Fitting a nanobody to a YdhG-like protein

The target is a bacterial protein with a YdhG-like domain, and its sequence here may cover only that domain. The site is an exposed strand with its neighboring strand and loops. The binder is a 115-residue nanobody, numbered sequentially along the chain, as is the target, without an antibody numbering scheme. All structures and changes in binding come from computation, not measurement.

Target sequence: MTNIETFAAVFDRLKQIAQRYADKLIVSKDSPGNYYLDTNYIRDNERALFFGAVQVKKYYVSYHLMPLYVFPELKETISPQLKKRMQGKACFNFRSVNEELFKELAELSDRGLAKYQEAGYI

Starting nanobody: QVQLQESGGGLVQPGGSLRLSCAASGSLSKYYAAGWYRQPPGKQREWVATITSDGRTNYADSVKGRFAISRDNAKNTVYLQMNDLKPEDTAVYYCNARDGGDESWGQGTQVTVSS

Here is the predicted structure of the unmutated complex.
């Protein structure tokens, strides 16, 4: 597989995770290599509260999960192996499909959605 | 960055109807999601409805069955048909367009539902 074909496969698998939440959120971008989910909650700065995104970048595919930034306690459950893929406070970078880490990421995303719901953002 | 202009607000009796329009000064199709929000007096801005470029619609529970969002790609315009209006629908209504982190808002149009 070329890097383009590999990143397309990574993107498709990560998008399948994010799509699980689309019926409770606003899909604000859905194009090749880009998938964005916002809430309908408007913050004090008059911007919609972001939930997450999947983006193809030059050197990796990123999975963004904003609940990790808003509720830092969620990070306490992240395995050392998934933590190695973190960049910053709320995103994970992948160069290849990793089904074990993607399963963990899906479970983490479920907890993120639940925290947003409990807080009244959804 | 698209500029958005709302129109169609006004004073209406309970049970009445209004149709809001949101005209874009550029290609609205470049923005995946368009929608309507409202700000009731003394409250935070709240979501009303969203339409995606592929035609999917979603509504807040408080307006389901009464409001309908639509999009006219040829006219670069988003509409909100508001039926069976109630006093609690009184608000400034804002048009919004989003494409990931790129976000644009209109200036708002007042809707007042009062006898």
């Amino acid at each position: 597989m070329t890097n383009i074909e590999t990143f397309a496969a990574v993107f498709d698998r990560l998008k399948q995770i994010a799509q699980r939440y689309a019926d409770k959120l606003i899909v604000s971008k859905d194009s090749p290599g880009n998938y964005y989910l916002d809430t309908n909650y408007i913050r004090d700065n008059e911007r919609a509260l972001f939930f997450g995104a999947v983006q193809v970048k030059k050197y990796y595919v990123s999975y963004h999960l904003m609940p990790l930034y808003v509720f830092p306690e969620l990070k306490e459950t992240i395995s050392p192996q998934l933590k190695k893929r973190m960049q910053g406070k709320a995103c994970f970078n992948f160069r290849s499909v990793n089904e074990e880490l993607f399963k963990e990421l899906a479970e983490l995303s479920d907890r993120g959605l639940a925290k947003y719901q409990e807080a009244g953002y959804i | 960055q698209v500029q958005l202009q709302e129109s169609g607000g006004g004073l209406v009796q309970p049970g009445g109807s209004l149709r809001l329009s949101c005209a874009a000064s550029g290609s609205l199709s470049k923005y995946y999601a368009a929608g309507w929000y409202r700000q009731p007096p003394g409250k935070q801005r709240e979501w009303v409805a969203t339409i995606t470029s592929d035609g999917r619609t979603n509504y807040a529970d408080s307006v389901k069955g009464r409001f309908a969002i639509s999009r006219d790609n040829a006219k670069n315009t988003v509409y909100l048909q508001m039926n069976d209006l109630k006093p609690e629908d009184t608000a400034v209504y804002y048009c919004n367009a989003r494409d990931g982190g790129d976000e644009s808002w209109g200036q708002g149009t007042q809707v007042t539902v009062s006898s």

At the outset, the binder's CDR1 and CDR3 loops meet the target's strand from Ile26 to Asp30, and CDR3 also reaches Asp38, Arg47 and Ala48. The binder's framework contributes Tyr37 and Trp105 against target Ile42, Trp47 against Asn40, and Arg45 in a salt bridge with Glu46. Each candidate edits the running best, initially this starting nanobody, and every edited residue belongs to the binder.

Should Gly101→Phe + Glu103→Asp bind the target worse than the running best? Yes, it is predicted to bind worse. In CDR3, the Gly101 backbone hydrogen-bonds to target Arg47, and Glu103 rests against the same arginine. The candidate has no reliable pose. The new ring may crowd the loop, or the shorter acid may fall short, but the two effects cannot be separated.

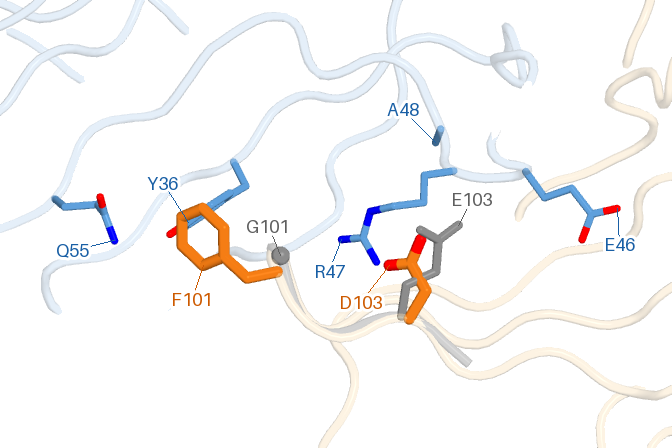
Gly101→Phe + Glu103→Asp on the earlier pose near target Tyr36, Glu46 and Arg47, with old side chains gray, new ones orange and target residues blue. Dashes in these pictures mark polar contacts in a single prediction; the text goes by what most predictions agree on, which may be fewer bonds.

Will the target be bound less tightly after Ala33→Phe? Yes, less tightly, by prediction. Ala33 in CDR1 only grazes target Ile26, Val27 and Ser28, and with phenylalanine the model cannot place the binder with confidence. The gap is probably too narrow for a ring.

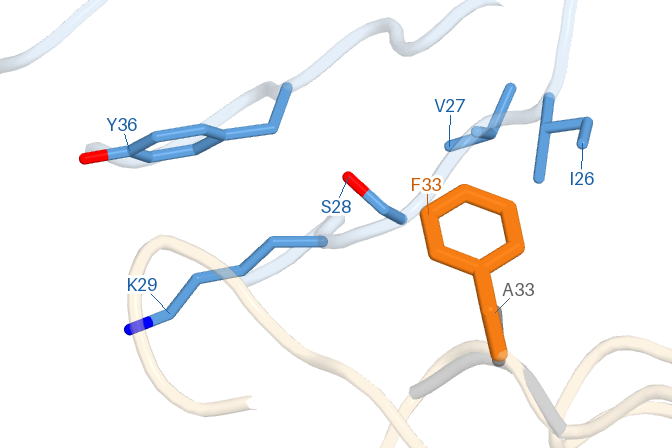
Ala33→Phe on the earlier pose, beside target Ile26, Val27 and Ser28.

True or false: Asp99→Glu would outperform the running best. True, it is predicted to, and it becomes the running best. Asp99 in CDR3 lies against target Lys29 and forms a salt bridge with it. Glutamate keeps the charge and the packing but shows no salt bridge, so the contacts do not explain the gain.

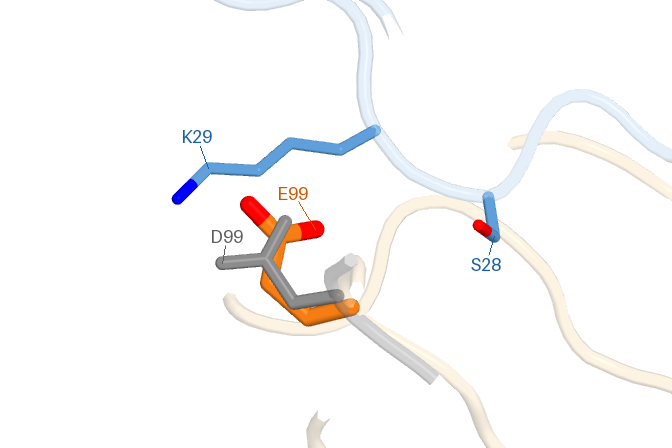
Asp99→Glu beside target Ser28 and Lys29.

Is Gly100→Ser expected to bind worse than the running best? Yes, worse. Gly100 in CDR3 makes a backbone-to-backbone hydrogen bond with target Ser28, whereas serine holds no lasting contact and the binder shifts. Binder Tyr32 leaves Val27, Lys29 and Asp30 for Ile26 and a hydrogen bond to Asp38, while binder Tyr37 bonds to the Asn40 backbone. Even a small side chain seems to disturb the close approach that glycine allows.

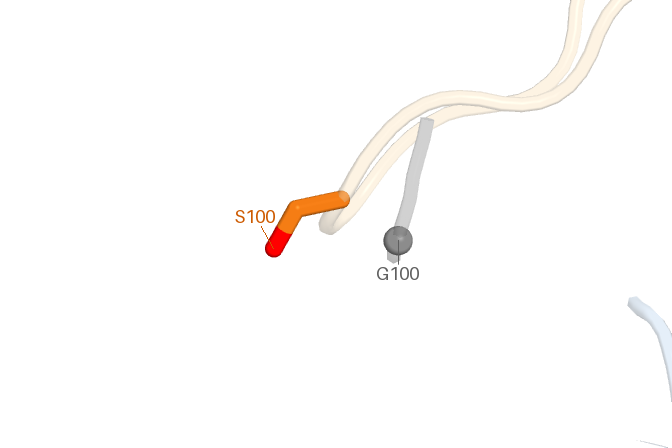
Gly100→Ser with the old binder laid onto the new pose, and no target residue near enough to draw.

Does Thr50→Leu loosen the predicted hold on the target? Yes, greatly. Thr50 in CDR2 just brushes target Ile26, and the leucine candidate finds no dependable pose. Although leucine suits isoleucine chemically, it may be too bulky here, or the threonine hydroxyl may matter.

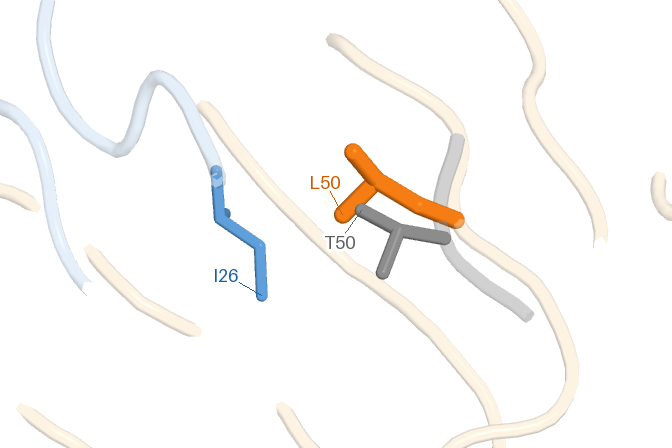
Thr50→Leu beside target Ile26.

True or false: Tyr32→Leu + Gly100→Arg would beat the running best. False, it is predicted to fall far behind. Tyr32 in CDR1 covers target Val27 through Asp30, and Gly100 pairs with the Ser28 backbone. No convincing complex survives the change. Both edits disturb the grip on the same strand, so either could be responsible.

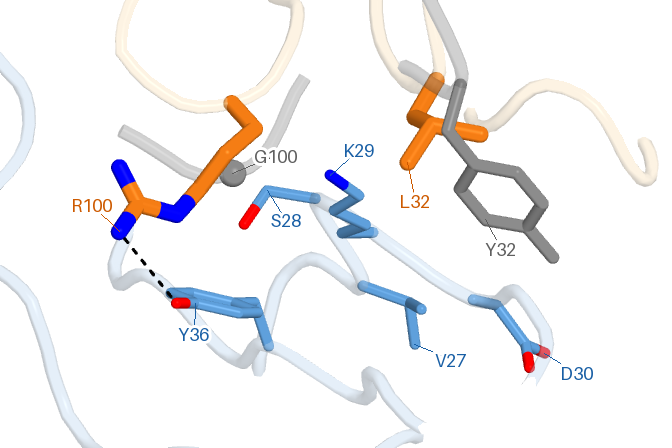
Tyr32→Leu + Gly100→Arg near target Val27, Ser28, Lys29 and Asp30.

Should Arg56→Lys + Gly101→Glu bind worse than the running best? No, it is predicted to bind better, and both edits are carried forward. Arg56 in CDR2 hardly reaches target Val27, whereas lysine forms a salt bridge with Asp23. Position 101 trades its backbone hydrogen bond to Arg47 for light contact with Tyr36 and Arg47. The salt bridge could help, as could an acid near the arginine, but neither edit is tested alone.

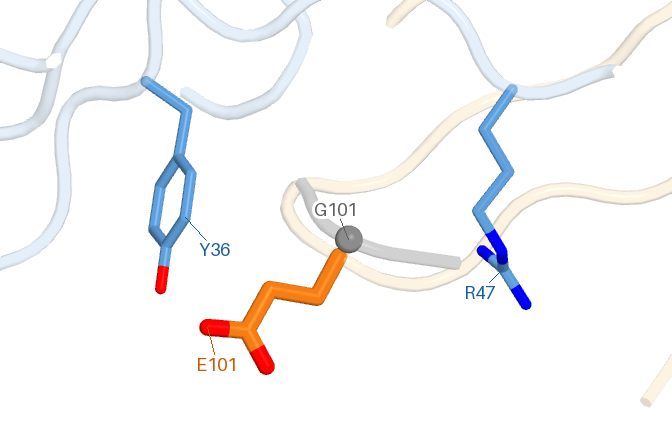
Gly101→Glu near target Tyr36 and Arg47.

Will the target be held less tightly after Gly100→Asn? Yes, far less tightly in the prediction. Glycine's backbone bond to target Ser28 gives way to a complex with no settled pose. Asparagine often tolerates the unusual backbone angles that glycine adopts, so lack of room may be the problem.

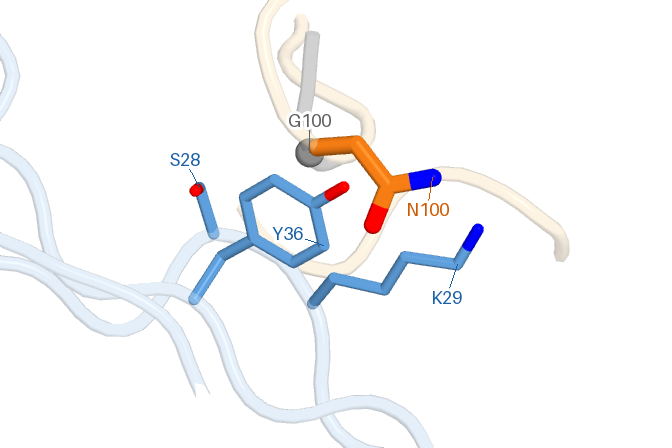
Gly100→Asn on the earlier pose, near target Ser28, Lys29 and Tyr36.

True or false: Asn58→Arg would improve on the running best. True, according to the prediction, and it is the new running best. Asn58 in CDR2 makes no consistent contact. Arginine hydrogen-bonds to the backbones of target Asp23 and Leu25 and lies against Asp23 and Lys24, while binder Glu103 picks up contact with Arg47. A longer hydrogen-bond donor apparently reaches backbone that asparagine cannot.

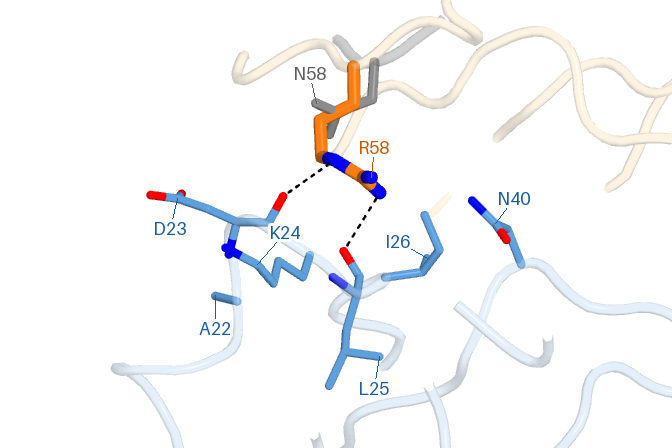
Asn58→Arg beside target Asp23, Lys24 and Leu25.

Is Arg58→Phe + Arg98→Ser predicted to bind worse than the running best? Yes, far worse. Arg58 bonds to the target backbone at Asp23 and Leu25, while Arg98 in CDR3 leans on Ile26 and forms a salt bridge with Asp38. Phenylalanine cannot donate those hydrogen bonds, serine is short and uncharged, and the pose becomes uncertain. The blame cannot be divided between them.

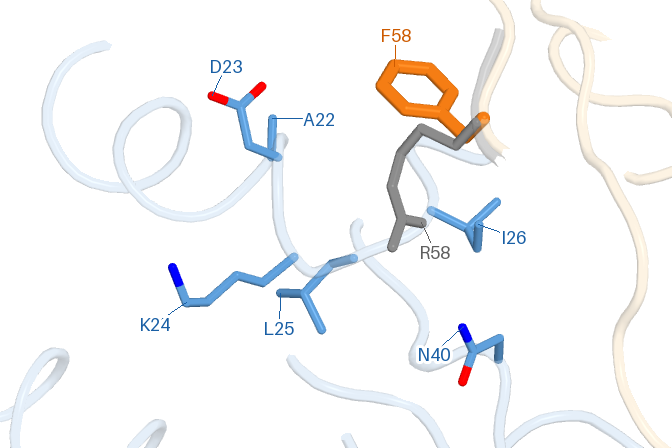
Arg58→Phe on the earlier pose, near target Asp23, Lys24 and Leu25.

Does Tyr32→Glu weaken the modelled binding? Yes, by a wide margin. The tyrosine ring spreads over target Val27, Ser28, Lys29 and Asp30, and glutamate yields no trustworthy pose. An acid might pair with Lys29, but it gives up the broad flat surface and may be repelled by Asp30.

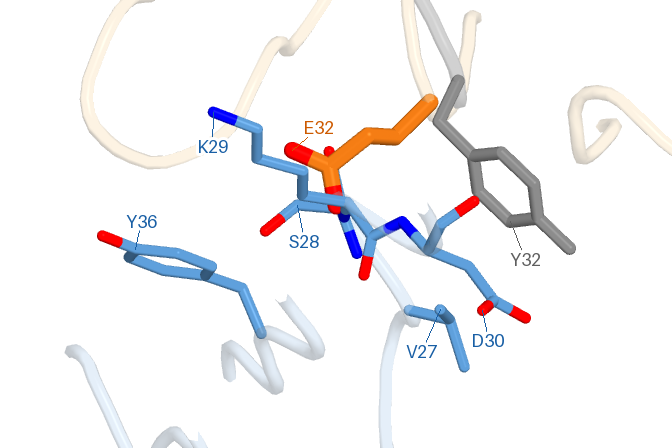
Tyr32→Glu on the earlier pose, beside target Val27, Ser28, Lys29 and Asp30.

True or false: Gly100→Ala + Glu103→Asp would outdo the running best. False, it is expected to do far worse. Gly100 bonds to target Ser28 and Glu103 lies against Arg47, but the candidate cannot be placed reliably. The serine and asparagine results make position 100 a likely cause, although the shorter acid may contribute.

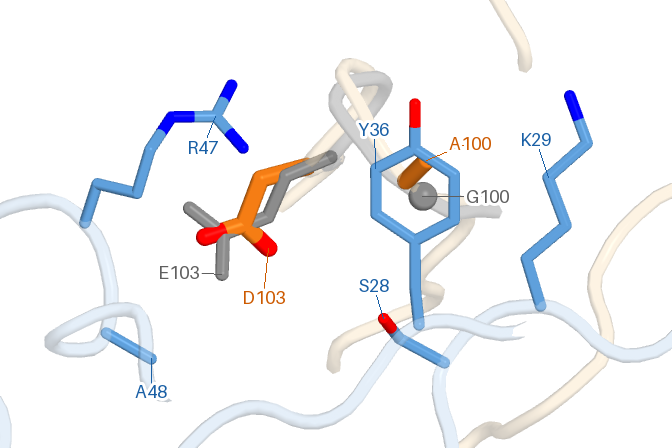
Gly100→Ala + Glu103→Asp on the earlier pose, near target Ser28, Lys29 and Arg47.

Should Arg98→Gln bind worse than the running best? Yes, the prediction is far worse. Arginine lays its long stem against target Ile26 and pairs its charge with Asp38. Glutamine is shorter and neutral, and no clear pose emerges. This single edit suggests that polarity cannot substitute for arginine's reach and charge.

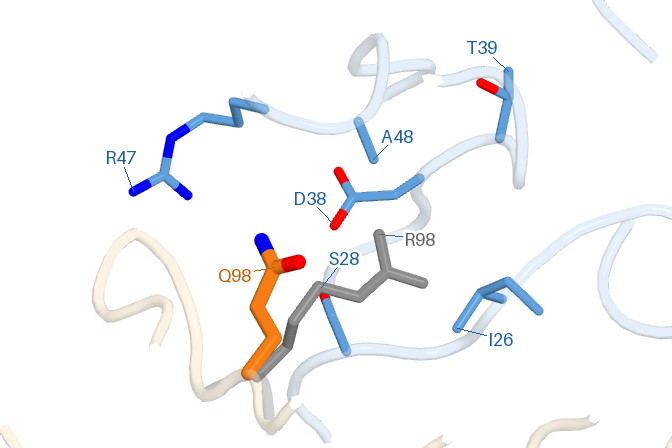
Arg98→Gln on the earlier pose, near target Ile26, Asp38 and Ala48.

Will the target be bound less tightly after Tyr32→Leu alone? Yes, predicted binding is much weaker. Leucine still touches target Ser28 and Lys29 but loses tyrosine's contacts with Val27 and Asp30, and binder Glu103 comes away from Arg47. Being hydrophobic appears insufficient without the breadth to span the strand.

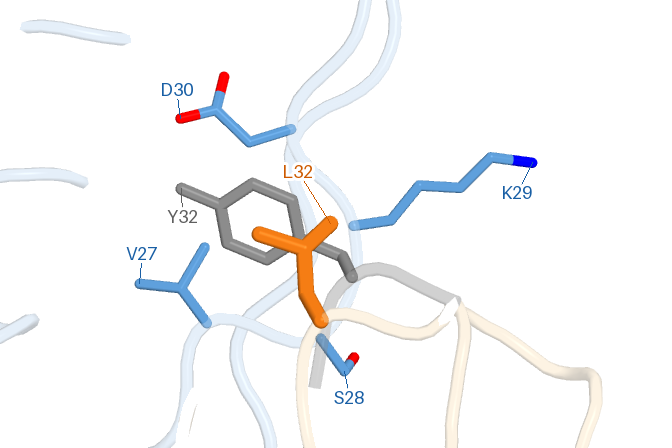
Tyr32→Leu beside target Val27, Ser28, Lys29 and Asp30.

True or false: Thr50→Val + Glu99→Lys would surpass the running best. False, it is predicted to trail badly. Thr50 by now sits against target Ile26, and Glu99 against Lys29. The candidate has no credible pose. Valine keeps threonine's shape but drops its hydroxyl, and lysine puts like charges together, so either edit could do the harm.

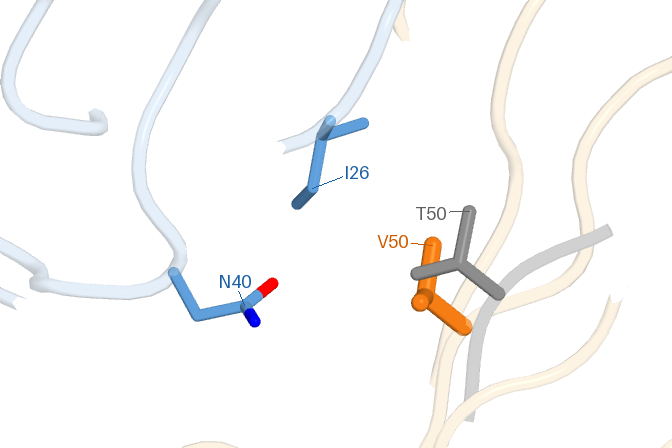
Thr50→Val near target Ile26 and Asn40.

Is Tyr32→Trp expected to bind worse than the running best? No, about the same, and tyrosine stays. Tryptophan covers the same target stretch, Val27 through Asp30. Set beside leucine and glutamate, this suggests that a broad aromatic face matters more than tyrosine's hydroxyl.

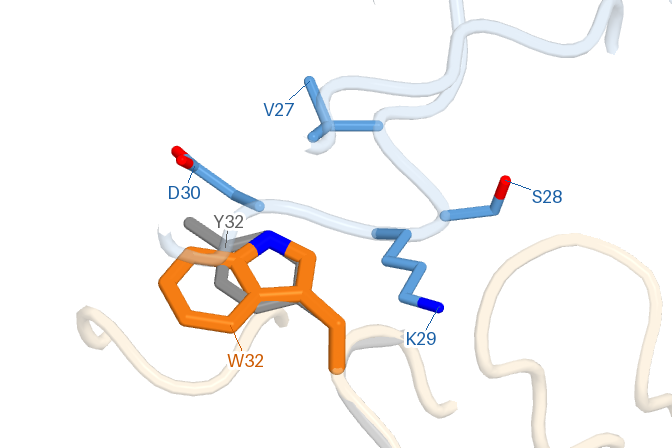
Tyr32→Trp beside target Val27, Ser28, Lys29 and Asp30.

Will the target be held less tightly after Arg58→Gln? No, more tightly by prediction, and the edit joins the running best. Glutamine keeps the hydrogen bond to the target's Leu25 backbone and gives up arginine's contacts with Asp23 and Lys24. Binder Lys56 gains a hydrogen bond to the Ala22 backbone and regains its salt bridge with Asp23. Glutamine may be long enough to reach Leu25 while leaving Asp23 free for the lysine.

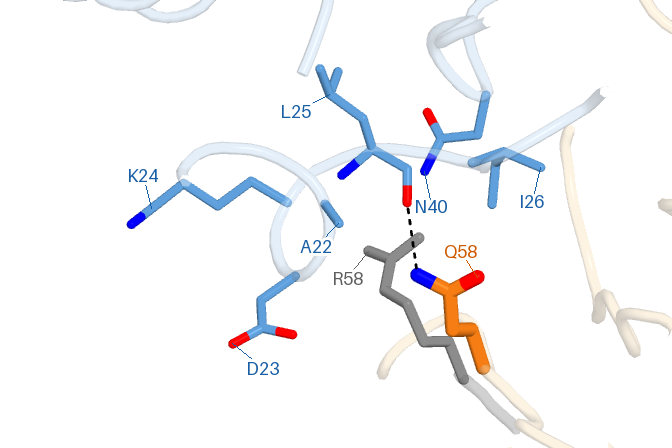
Arg58→Gln near target Ala22, Asp23, Lys24 and Leu25.

True or false: Thr52→Lys would outperform the running best. False, it is predicted to underperform. Both threonine and lysine at this CDR2 position only skim target Val27, but binder Lys56 loses its bonds to Ala22 and Asp23. A second long, positive side chain nearby may push it out of place.

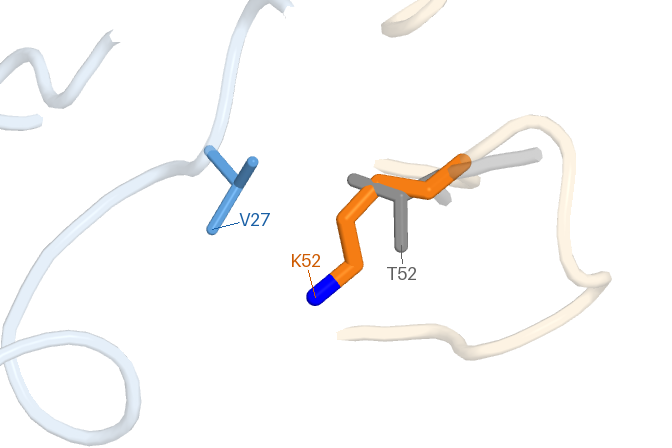
Thr52→Lys near target Val27.

Should Gly100→Leu bind worse than the running best? Yes, far worse in the prediction. Where glycine pairs with the backbone of target Ser28, leucine leaves the binder's position unresolved. As with the other replacements here, a side chain probably obstructs the backbone's approach.

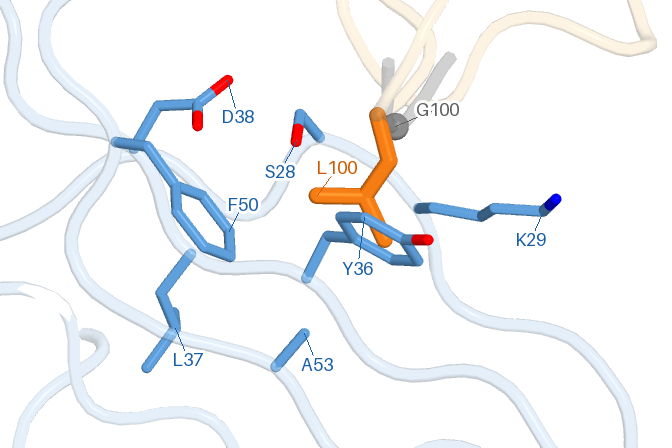
Gly100→Leu on the earlier pose, near target Ser28, Lys29 and Tyr36.

The best design overall carries Arg56→Lys + Asn58→Gln + Asp99→Glu + Gly101→Glu. It is predicted to bind far better than the starting nanobody, with a confidently modelled interface. In that model, binder Glu101 makes a backbone hydrogen bond to target Arg47, Glu103 forms a salt bridge with Arg47, and Arg98 also bonds to the Thr39 backbone.

Final nanobody: QVQLQESGGGLVQPGGSLRLSCAASGSLSKYYAAGWYRQPPGKQREWVATITSDGKTQYADSVKGRFAISRDNAKNTVYLQMNDLKPEDTAVYYCNAREGEDESWGQGTQVTVSS

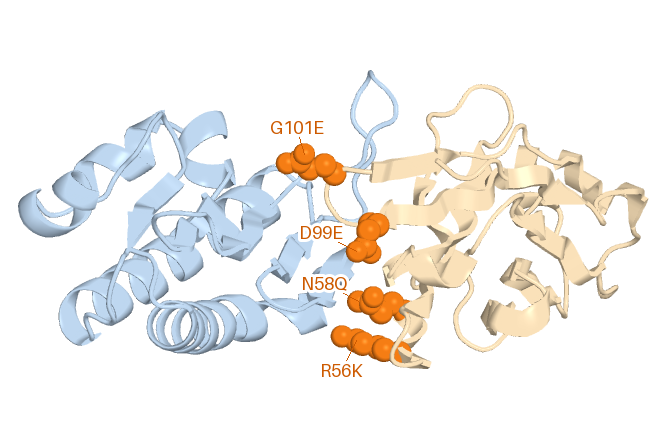
The final complex, with the target pale blue, the binder pale orange and the side chains that differ from the start as orange spheres.

For this target, the predictions favor a close fit along the strand from Ile26 to Asp30. That calls for a broad aromatic, tyrosine or tryptophan, at binder position 32, glycine at 100 to pair with the Ser28 backbone, and arginine at 98 to lie on Ile26 and meet Asp38. Around this core, they favor glutamate at 99 beside target Lys29, glutamine at 58 for the Leu25 backbone, and lysine at 56 for Ala22 and Asp23. Glutamates at 101 and 103 sit well by target Arg47, though neither they nor Lys56 are tested alone. The framework contacts with target Asn40, Ile42 and Glu46 persist but are never challenged.

The predictions argue against a side chain at binder position 100, a nonaromatic residue at 32, a shorter neutral one at 98, added bulk at 33 or 50, and a lysine at 52 next to the one at 56.